# Shaping an antibody Fv against a Bacillales NAD(P)H-binding protein

How can an antibody cover an oily surface while satisfying the polar groups beside it? That is the problem at this largely helical site on an NAD(P)H-binding protein from Bacillales, where hydrophobic side chains lie near arginine, glutamine and serine. All structures and binding outcomes here are computed rather than measured.

Target: MKDLTIARAHETIIQTMQALNKKRFVTLGTPTVKAKEDRSQIATVLPGIMARFLFPTGYQEMKRIEQLIHKSNLEWTVVRIINPNIEQDGKSYGISFGDTKAGMNVSRENVAKCLYDSVYKSAFIQKMPIVFNK

Starting Fv: VH: QVQLVQSGAEVKKPGASVKVSCKASGYTFTIYVMHWVRQAPGQGLEWMGNIFILYDVSNYAEKFKNRVTMTRDTSISTAYMELSRLRSDDTAVYYCARMYYDGYLDYWGQGTLVTVSS VL: DIVMTQSPLSLPVTPGEPASISCRSSQNLLYSDGNNYLEWYLQKPGQSPQLLIYKASNRYSGVPDRFSGSGSGTDFTLKISRVEAEDVGVYYCFQMYQLPLTFGQGTKVEIK

Structure prediction before any mutation:
Amino acid sequence: MKDLTIARAHETIIQTMQALNKKRFVTLGTPTVKAKEDRSQIATVLPGIMARFLFPTGYQEMKRIEQLIHKSNLEWTVVRIINPNIEQDGKSYGISFGDTKAGMNVSRENVAKCLYDSVYKSAFIQKMPIVFNK
Amino acid sequence: QVQLVQSGAEVKKPGASVKVSCKASGYTFTIYVMHWVRQAPGQGLEWMGNIFILYDVSNYAEKFKNRVTMTRDTSISTAYMELSRLRSDDTAVYYCARMYYDGYLDYWGQGTLVTVSS
Amino acid sequence: DIVMTQSPLSLPVTPGEPASISCRSSQNLLYSDGNNYLEWYLQKPGQSPQLLIYKASNRYSGVPDRFSGSGSGTDFTLKISRVEAEDVGVYYCFQMYQLPLTFGQGTKVEIK
């Protein structure tokens, strides 16, 4: 029985990066993965409830990925998304580390831009920014 | 200040359809979940389904799956429940209810009586 | 489907006395996040249901402290320490653990 395929892929990637002495790891998640900076708000609470009802395997995937990342010695970032289904409207992305009010909607273009930018942002090391359209 | 206001009572014949509306105010409509619950006269509460407004994703109890459609119009902050091929045992009060952060139903509409009679 | 079974189904009470309602689920409601997804609702005559208790034991805002919820896993209890006349109505337990969501049959509380 195949369970938690995405979490197993993350485990393999992390192990390979450690073996190759590569430290910078940027990945996607949802607010099911909790940051220590998270304050109680819709953006940090609702997505976990949704995953529990709609995507229970995805919930368990995210919880396993959370464990794997926290145990690693990598310079990781988890870019967290909530609703990536809006069209790009020309606006830039904003972020919240969970401690400021986060928006719920983001274009896929802005997710991609945030992922790219995150590779080079030392302030994002071991942080879990929620990305949204301003 | 959170308020859910439902459409008025309806009388329908067997085989018809009904569409009940639930207009939300006092909160950000799109980032909450709306549930629909019915209560036949003298009977208990029965969960029919819900809609995740943000994603436009609905889940239905198996009993209603082939006859119910839950939708929303975000421009007017209104959720809808449509029940088709009505039978006399569909006579009930239909409620909308909002799910809060941790998944409890903190605000309920006033209810909409739907009477199905020949 | 998770079956929710309440006991008793009818509960005549005398004001000032305690009351207790049992709710049993056909499967464990303790989720992997450490919460029991069990709620209690009161429907007063002629009114919409109102939330009393969530996550088995948390009182909703504005609910009098004479109401308390307890239990874990499959067995849950709602207690009213001193029943008042305004507490009459039908009490429902409700599982918010998994779809489809399900209510108990209801317990009618009335003054005897």

Residues are numbered sequentially along each chain, not by an antibody scheme. Binder residues carry VH or VL, and each round modifies the parent, the best design so far.

## 1. VL M96L

VL Met96, in CDR-L3, rests against target Phe53, and its backbone hydrogen-bonds to target Arg52. The predicted effect of M96L is to reduce binding, so methionine stays. The variant has no reliably modelled pose, but branched leucine may fit beside the ring less easily than flexible methionine.

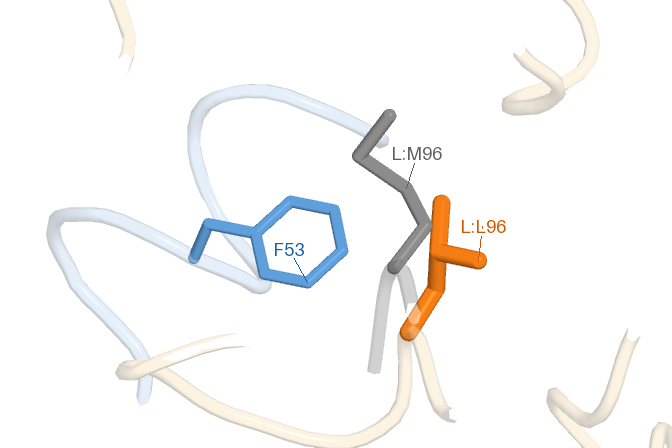
VL M96L beside target Phe53, with the old side chain gray, the new one orange and the target blue. Dashes in these pictures mark polar contacts in a single prediction; the description keeps to bonds found in a majority of the models.

## 2. VH T30S

VH Thr30, in CDR-H1, makes no consistent contact with the target. The T30S variant seems, by prediction, to bind more strongly than the parent, and it is carried forward. Serine also lacks a regular partner, so the contacts do not explain the gain.

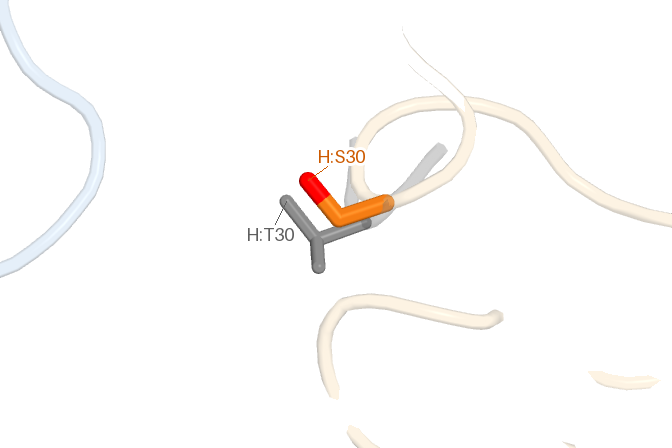
VH T30S, with no target residue near enough to draw.

## 3. VL D33F

VL Asp33, in CDR-L1, only grazes target Tyr59. Once D33F is in the sequence, predicted affinity is far lower, and the change is dropped. No dependable pose emerges. A large hydrophobic ring may be hard to accommodate where a small charged group could face water.

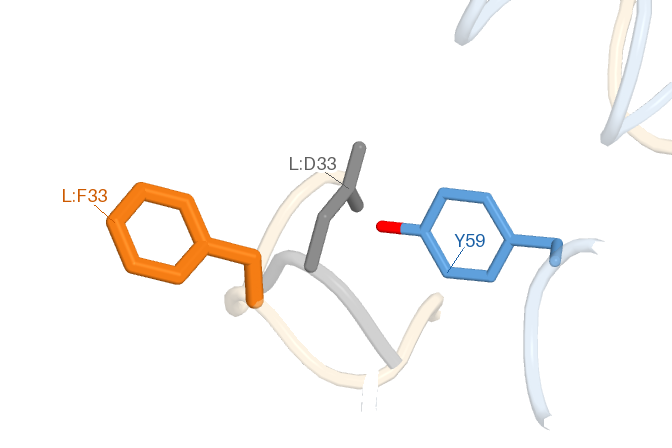
VL D33F laid onto the parent's pose, near target Tyr59.

## 4. VH L54G

VH Leu54, in CDR-H2, leans on target Met104. The L54G variant is predicted to bind more avidly and becomes the parent.

Glycine only brushes target Ile42 and Leu46, but other contacts shift. VH Ile31 gains target Ser40 and Gln41, while VH Tyr32 loses target Ile42. VH Tyr55 gives up its packing and backbone hydrogen bond with target Ile82 and gains Leu46. Removing the side chain perhaps lets the loops settle better against the helical surface.

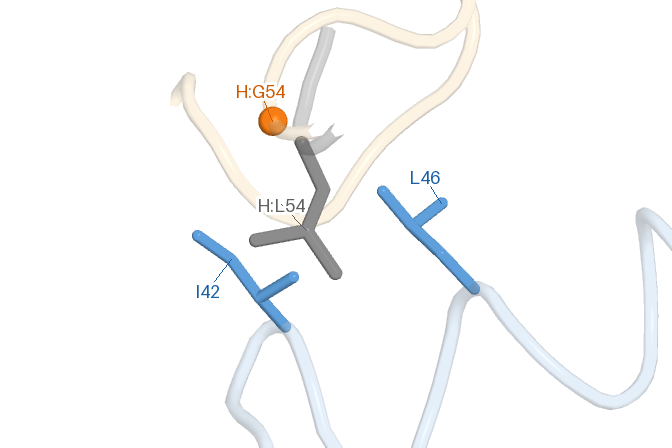
VH L54G near target Ile42 and Leu46, with the old binder laid onto the new pose.

## 5. VH G54N + VL Y31L

VH Gly54 skims target Ile42 and Leu46. VL Tyr31, in CDR-L1, lies against target Arg52 and Tyr59 and hydrogen-bonds to the arginine's backbone. One would expect this variant to bind far more weakly than the parent, which is retained. Its pose is uncertain. Either renewed bulk in CDR-H2 or the replacement of tyrosine could be responsible.

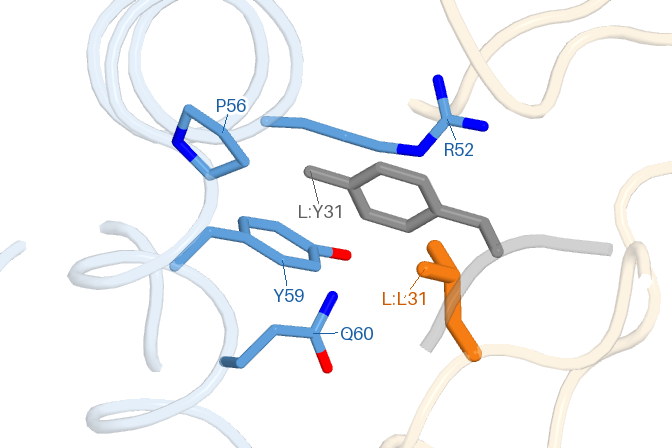
VL Y31L among target Arg52, Pro56, Tyr59 and Gln60.

## 6. VL Y31V

Here VL Tyr31, the partner of target Arg52 and Tyr59, changes alone. Following Y31V, computed binding is about the same, and the parent stands. Valine keeps only a faint contact with target Tyr59. The tyrosine's hydrogen bond therefore appears dispensable. This casts suspicion on VH G54N in round 5, although leucine need not behave like valine.

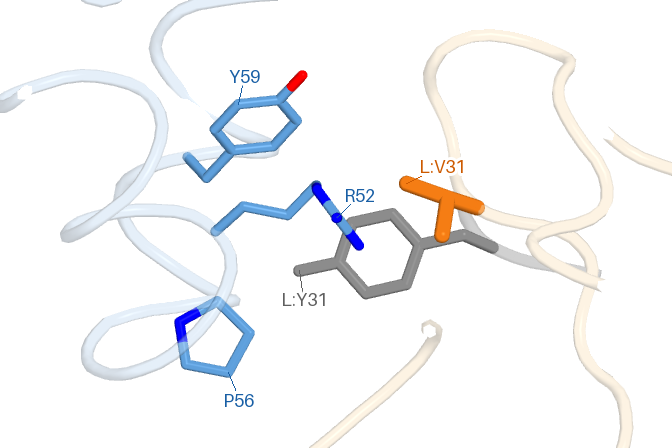
VL Y31V with target Arg52, Pro56 and Tyr59.

## 7. VH I31Y

VH Ile31, in CDR-H1, covers target Ser40, Gln41 and Ile42. What I31Y does to modelled binding is weaken it, so isoleucine remains. Of those partners, tyrosine keeps only Ile42, suggesting that a compact aliphatic group follows this stretch better than a long, flat ring.

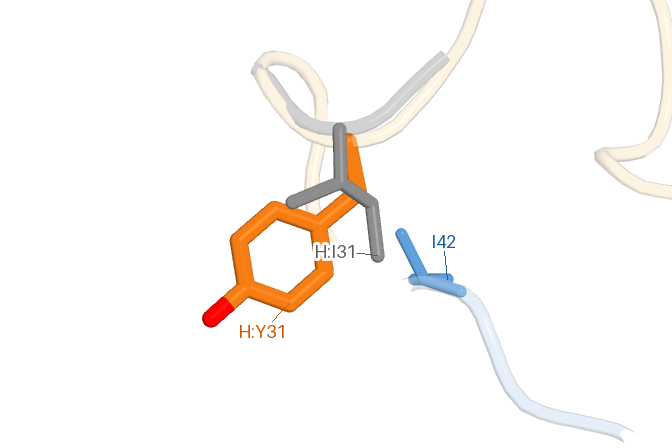
VH I31Y beside target Ile42, with the old binder laid onto the new pose.

## 8. VL Y37P + VL Y97F

VL Tyr37, in CDR-L1, presses against target Arg52, while VL Tyr97, in CDR-L3, lightly meets target Arg52 and Phe53. In the prediction, the variant seems to bind less strongly than the parent, and neither change is kept.

Both new residues graze target Arg52, and the phenylalanine also brushes Gln60. VL Tyr31 gains target Gln60 and moves its hydrogen bond from the arginine's backbone to its side chain. Proline may cost useful packing or distort the loop, but its effect is not isolated.

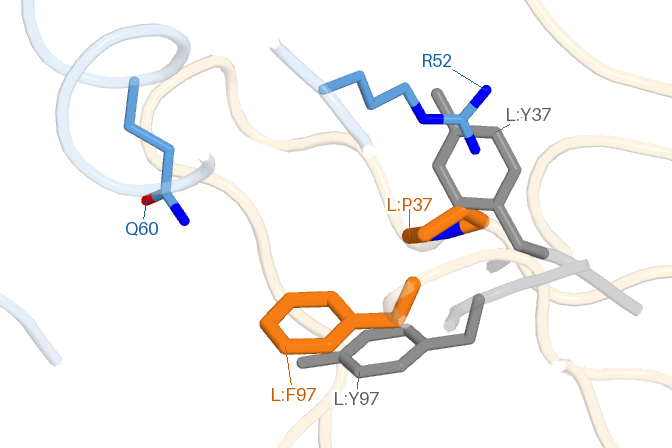
VL Y37P + VL Y97F near target Arg52 and Gln60.

## 9. VH F52Y

VH Phe52, in CDR-H2, sits on target Ile49 and Met50. With F52Y in place, expected affinity is much lower, and phenylalanine is retained. Tyrosine keeps both partners, but VH Met99 in CDR-H3 loses target Ile49. The added hydroxyl plausibly crowds this nonpolar patch, or sheds water without gaining a hydrogen bond.

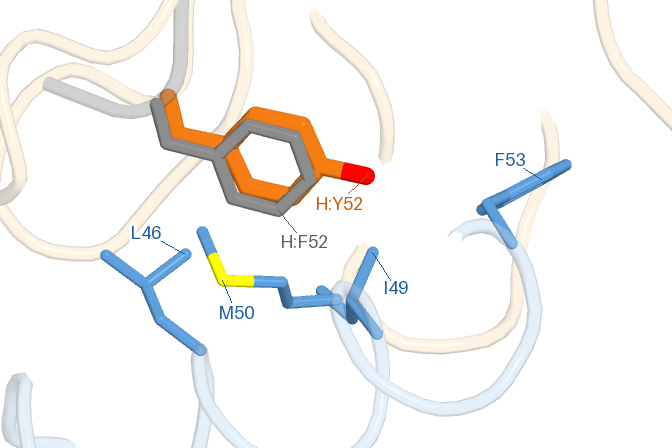
VH F52Y among target Leu46, Ile49, Met50 and Phe53.

## 10. VH F52V + VH Y55W

VH Phe52 contacts target Ile49 and Met50, and its loop neighbour VH Tyr55 spans target Leu46, Pro47, Met50 and Met104. This variant is predicted to bind far less avidly than the parent and is set aside. It cannot be placed with confidence. Valine may be too short, tryptophan too bulky, or both.

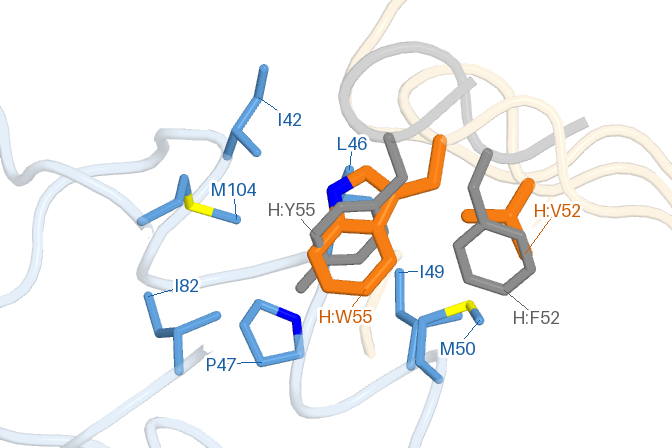
VH F52V + VH Y55W with target residues including Leu46, Pro47, Ile49, Met50 and Met104.

## 11. VH F52M

Methionine now replaces VH Phe52 over target Ile49 and Met50. One would expect about equally tight binding, and the parent is unchanged. Methionine holds both contacts, while VH Tyr100 gains a hydrogen bond to target Ser40 and VH Met99 loses target Phe53. Nonpolar bulk may matter more here than aromaticity.

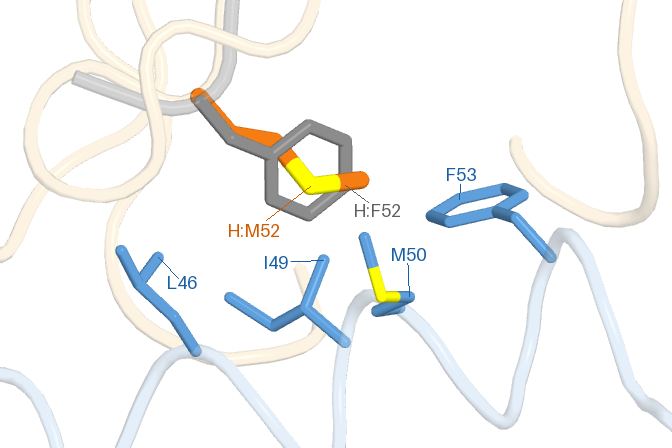
VH F52M facing target Leu46, Ile49, Met50 and Phe53.

## 12. VH Y32L + VH Y55F

VH Tyr32, in CDR-H1, just reaches target Leu46, while VH Tyr55 covers target Leu46, Pro47, Met50 and Met104. Following these changes, predicted binding is enhanced, and both are carried forward.

Leucine lightly meets target Val45 and Leu46. The new phenylalanine trades target Met104 for Ile42, and VH Phe52 gains target Leu46. Less polar side chains probably suit this hydrophobic face, though neither change can take the credit alone.

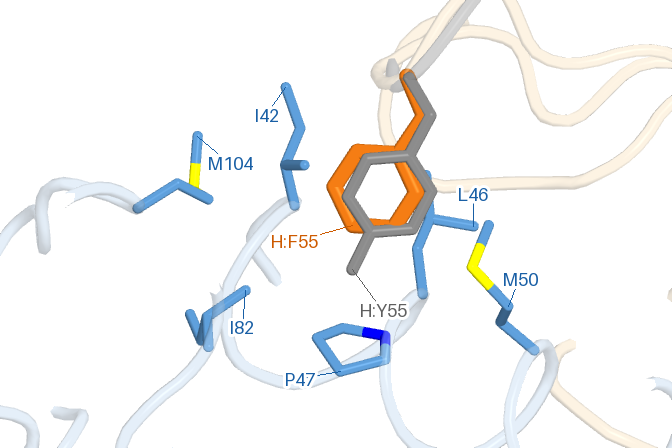
VH Y55F with target residues including Ile42, Leu46, Pro47 and Met50.

## 13. VL S32D + VL M96I

VL Ser32, in CDR-L1, touches and hydrogen-bonds to target Gln60, while VL Met96 engages target Arg52 and Phe53. The computed effect of this pair is to reduce binding sharply, so the parent stays.

Aspartate switches its contact and hydrogen bond to target Tyr59, while isoleucine preserves methionine's contacts. Across the interface, VH Phe52 exchanges target Leu46 for Phe53, and VH Phe55 loses target Ile42 and Pro47. The new charge or the branching may shift the whole Fv.

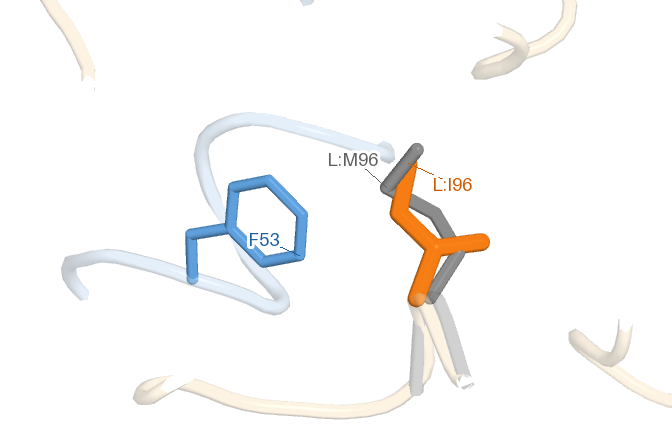
VL M96I beside target Phe53, with the old binder laid onto the new pose.

## 14. VL Y31N + VL L99Y

VL Tyr31 engages target Arg52 and Tyr59, and VL Leu99, in CDR-L3, adjoins target Phe53. As modelled, the variant seems to bind far less strongly than the parent, and it is discarded. Asparagine loses the hydrogen bond and only skims its partners, while the new tyrosine reaches target Phe53 and Leu54. Since VL Y31V is tolerated, lost ring contacts alone seem an insufficient explanation. Asparagine's polarity or the extra bulk in CDR-L3 may contribute.

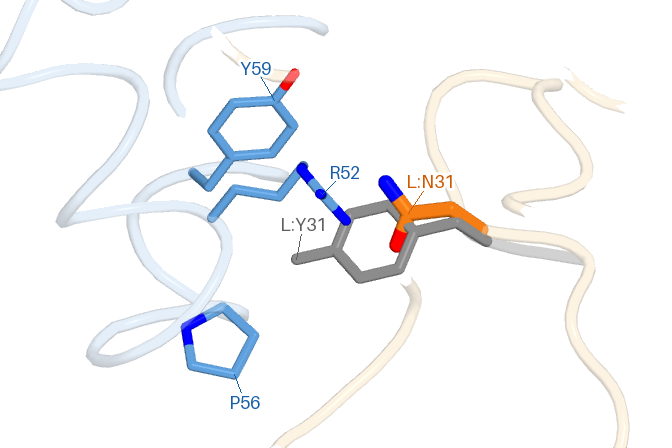
VL Y31N near target Arg52, Pro56 and Tyr59.

## The resulting design

The best design comes from round 12 and carries T30S + Y32L + L54G + Y55F, all in VH. It is predicted to bind far better than the starting Fv, with a confidently modelled interface.

Final Fv: VH: QVQLVQSGAEVKKPGASVKVSCKASGYTFSILVMHWVRQAPGQGLEWMGNIFIGFDVSNYAEKFKNRVTMTRDTSISTAYMELSRLRSDDTAVYYCARMYYDGYLDYWGQGTLVTVSS VL: DIVMTQSPLSLPVTPGEPASISCRSSQNLLYSDGNNYLEWYLQKPGQSPQLLIYKASNRYSGVPDRFSGSGSGTDFTLKISRVEAEDVGVYYCFQMYQLPLTFGQGTKVEIK

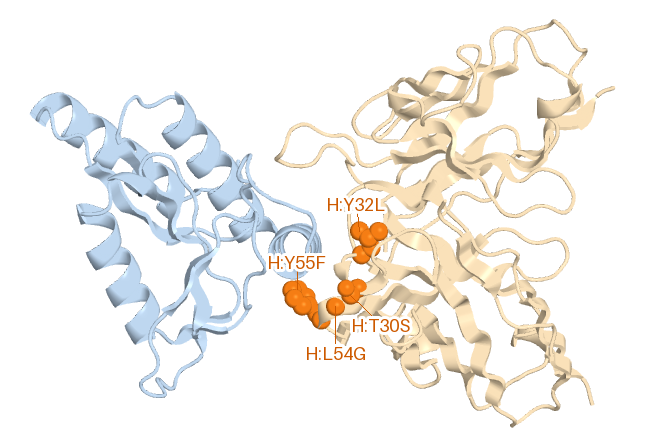
The final complex, with the target pale blue, the binder pale orange and the changed side chains as orange spheres.

## What this target wants

The predictions favor nonpolar cover over target Ile42, Leu46, Pro47, Ile49 and Met50. That means phenylalanine or methionine at VH 52, glycine at VH 54, and VH Phe55 together with VH Leu32. Near target Ser40 to Ile42, they favor compact VH Ile31 and VH Ser30, which reaches Ile42 in the final complex. VH Tyr101, never varied, adds a hydrogen bond to target Ser40.

Target Phe53 is met by aliphatic VH Met99, VL Met96 and VL Leu99. At the polar edge, target Arg52 meets VL Tyr37 and the VL Met96 backbone, and target Gln60 pairs with VL Ser32. VL 31 accepts tyrosine or valine.

The predictions disfavor tyrosine at VH 31 or VH 52, phenylalanine at VL 33 and leucine at VL 96. The losing pairs are best avoided as combinations, since their individual effects remain unresolved.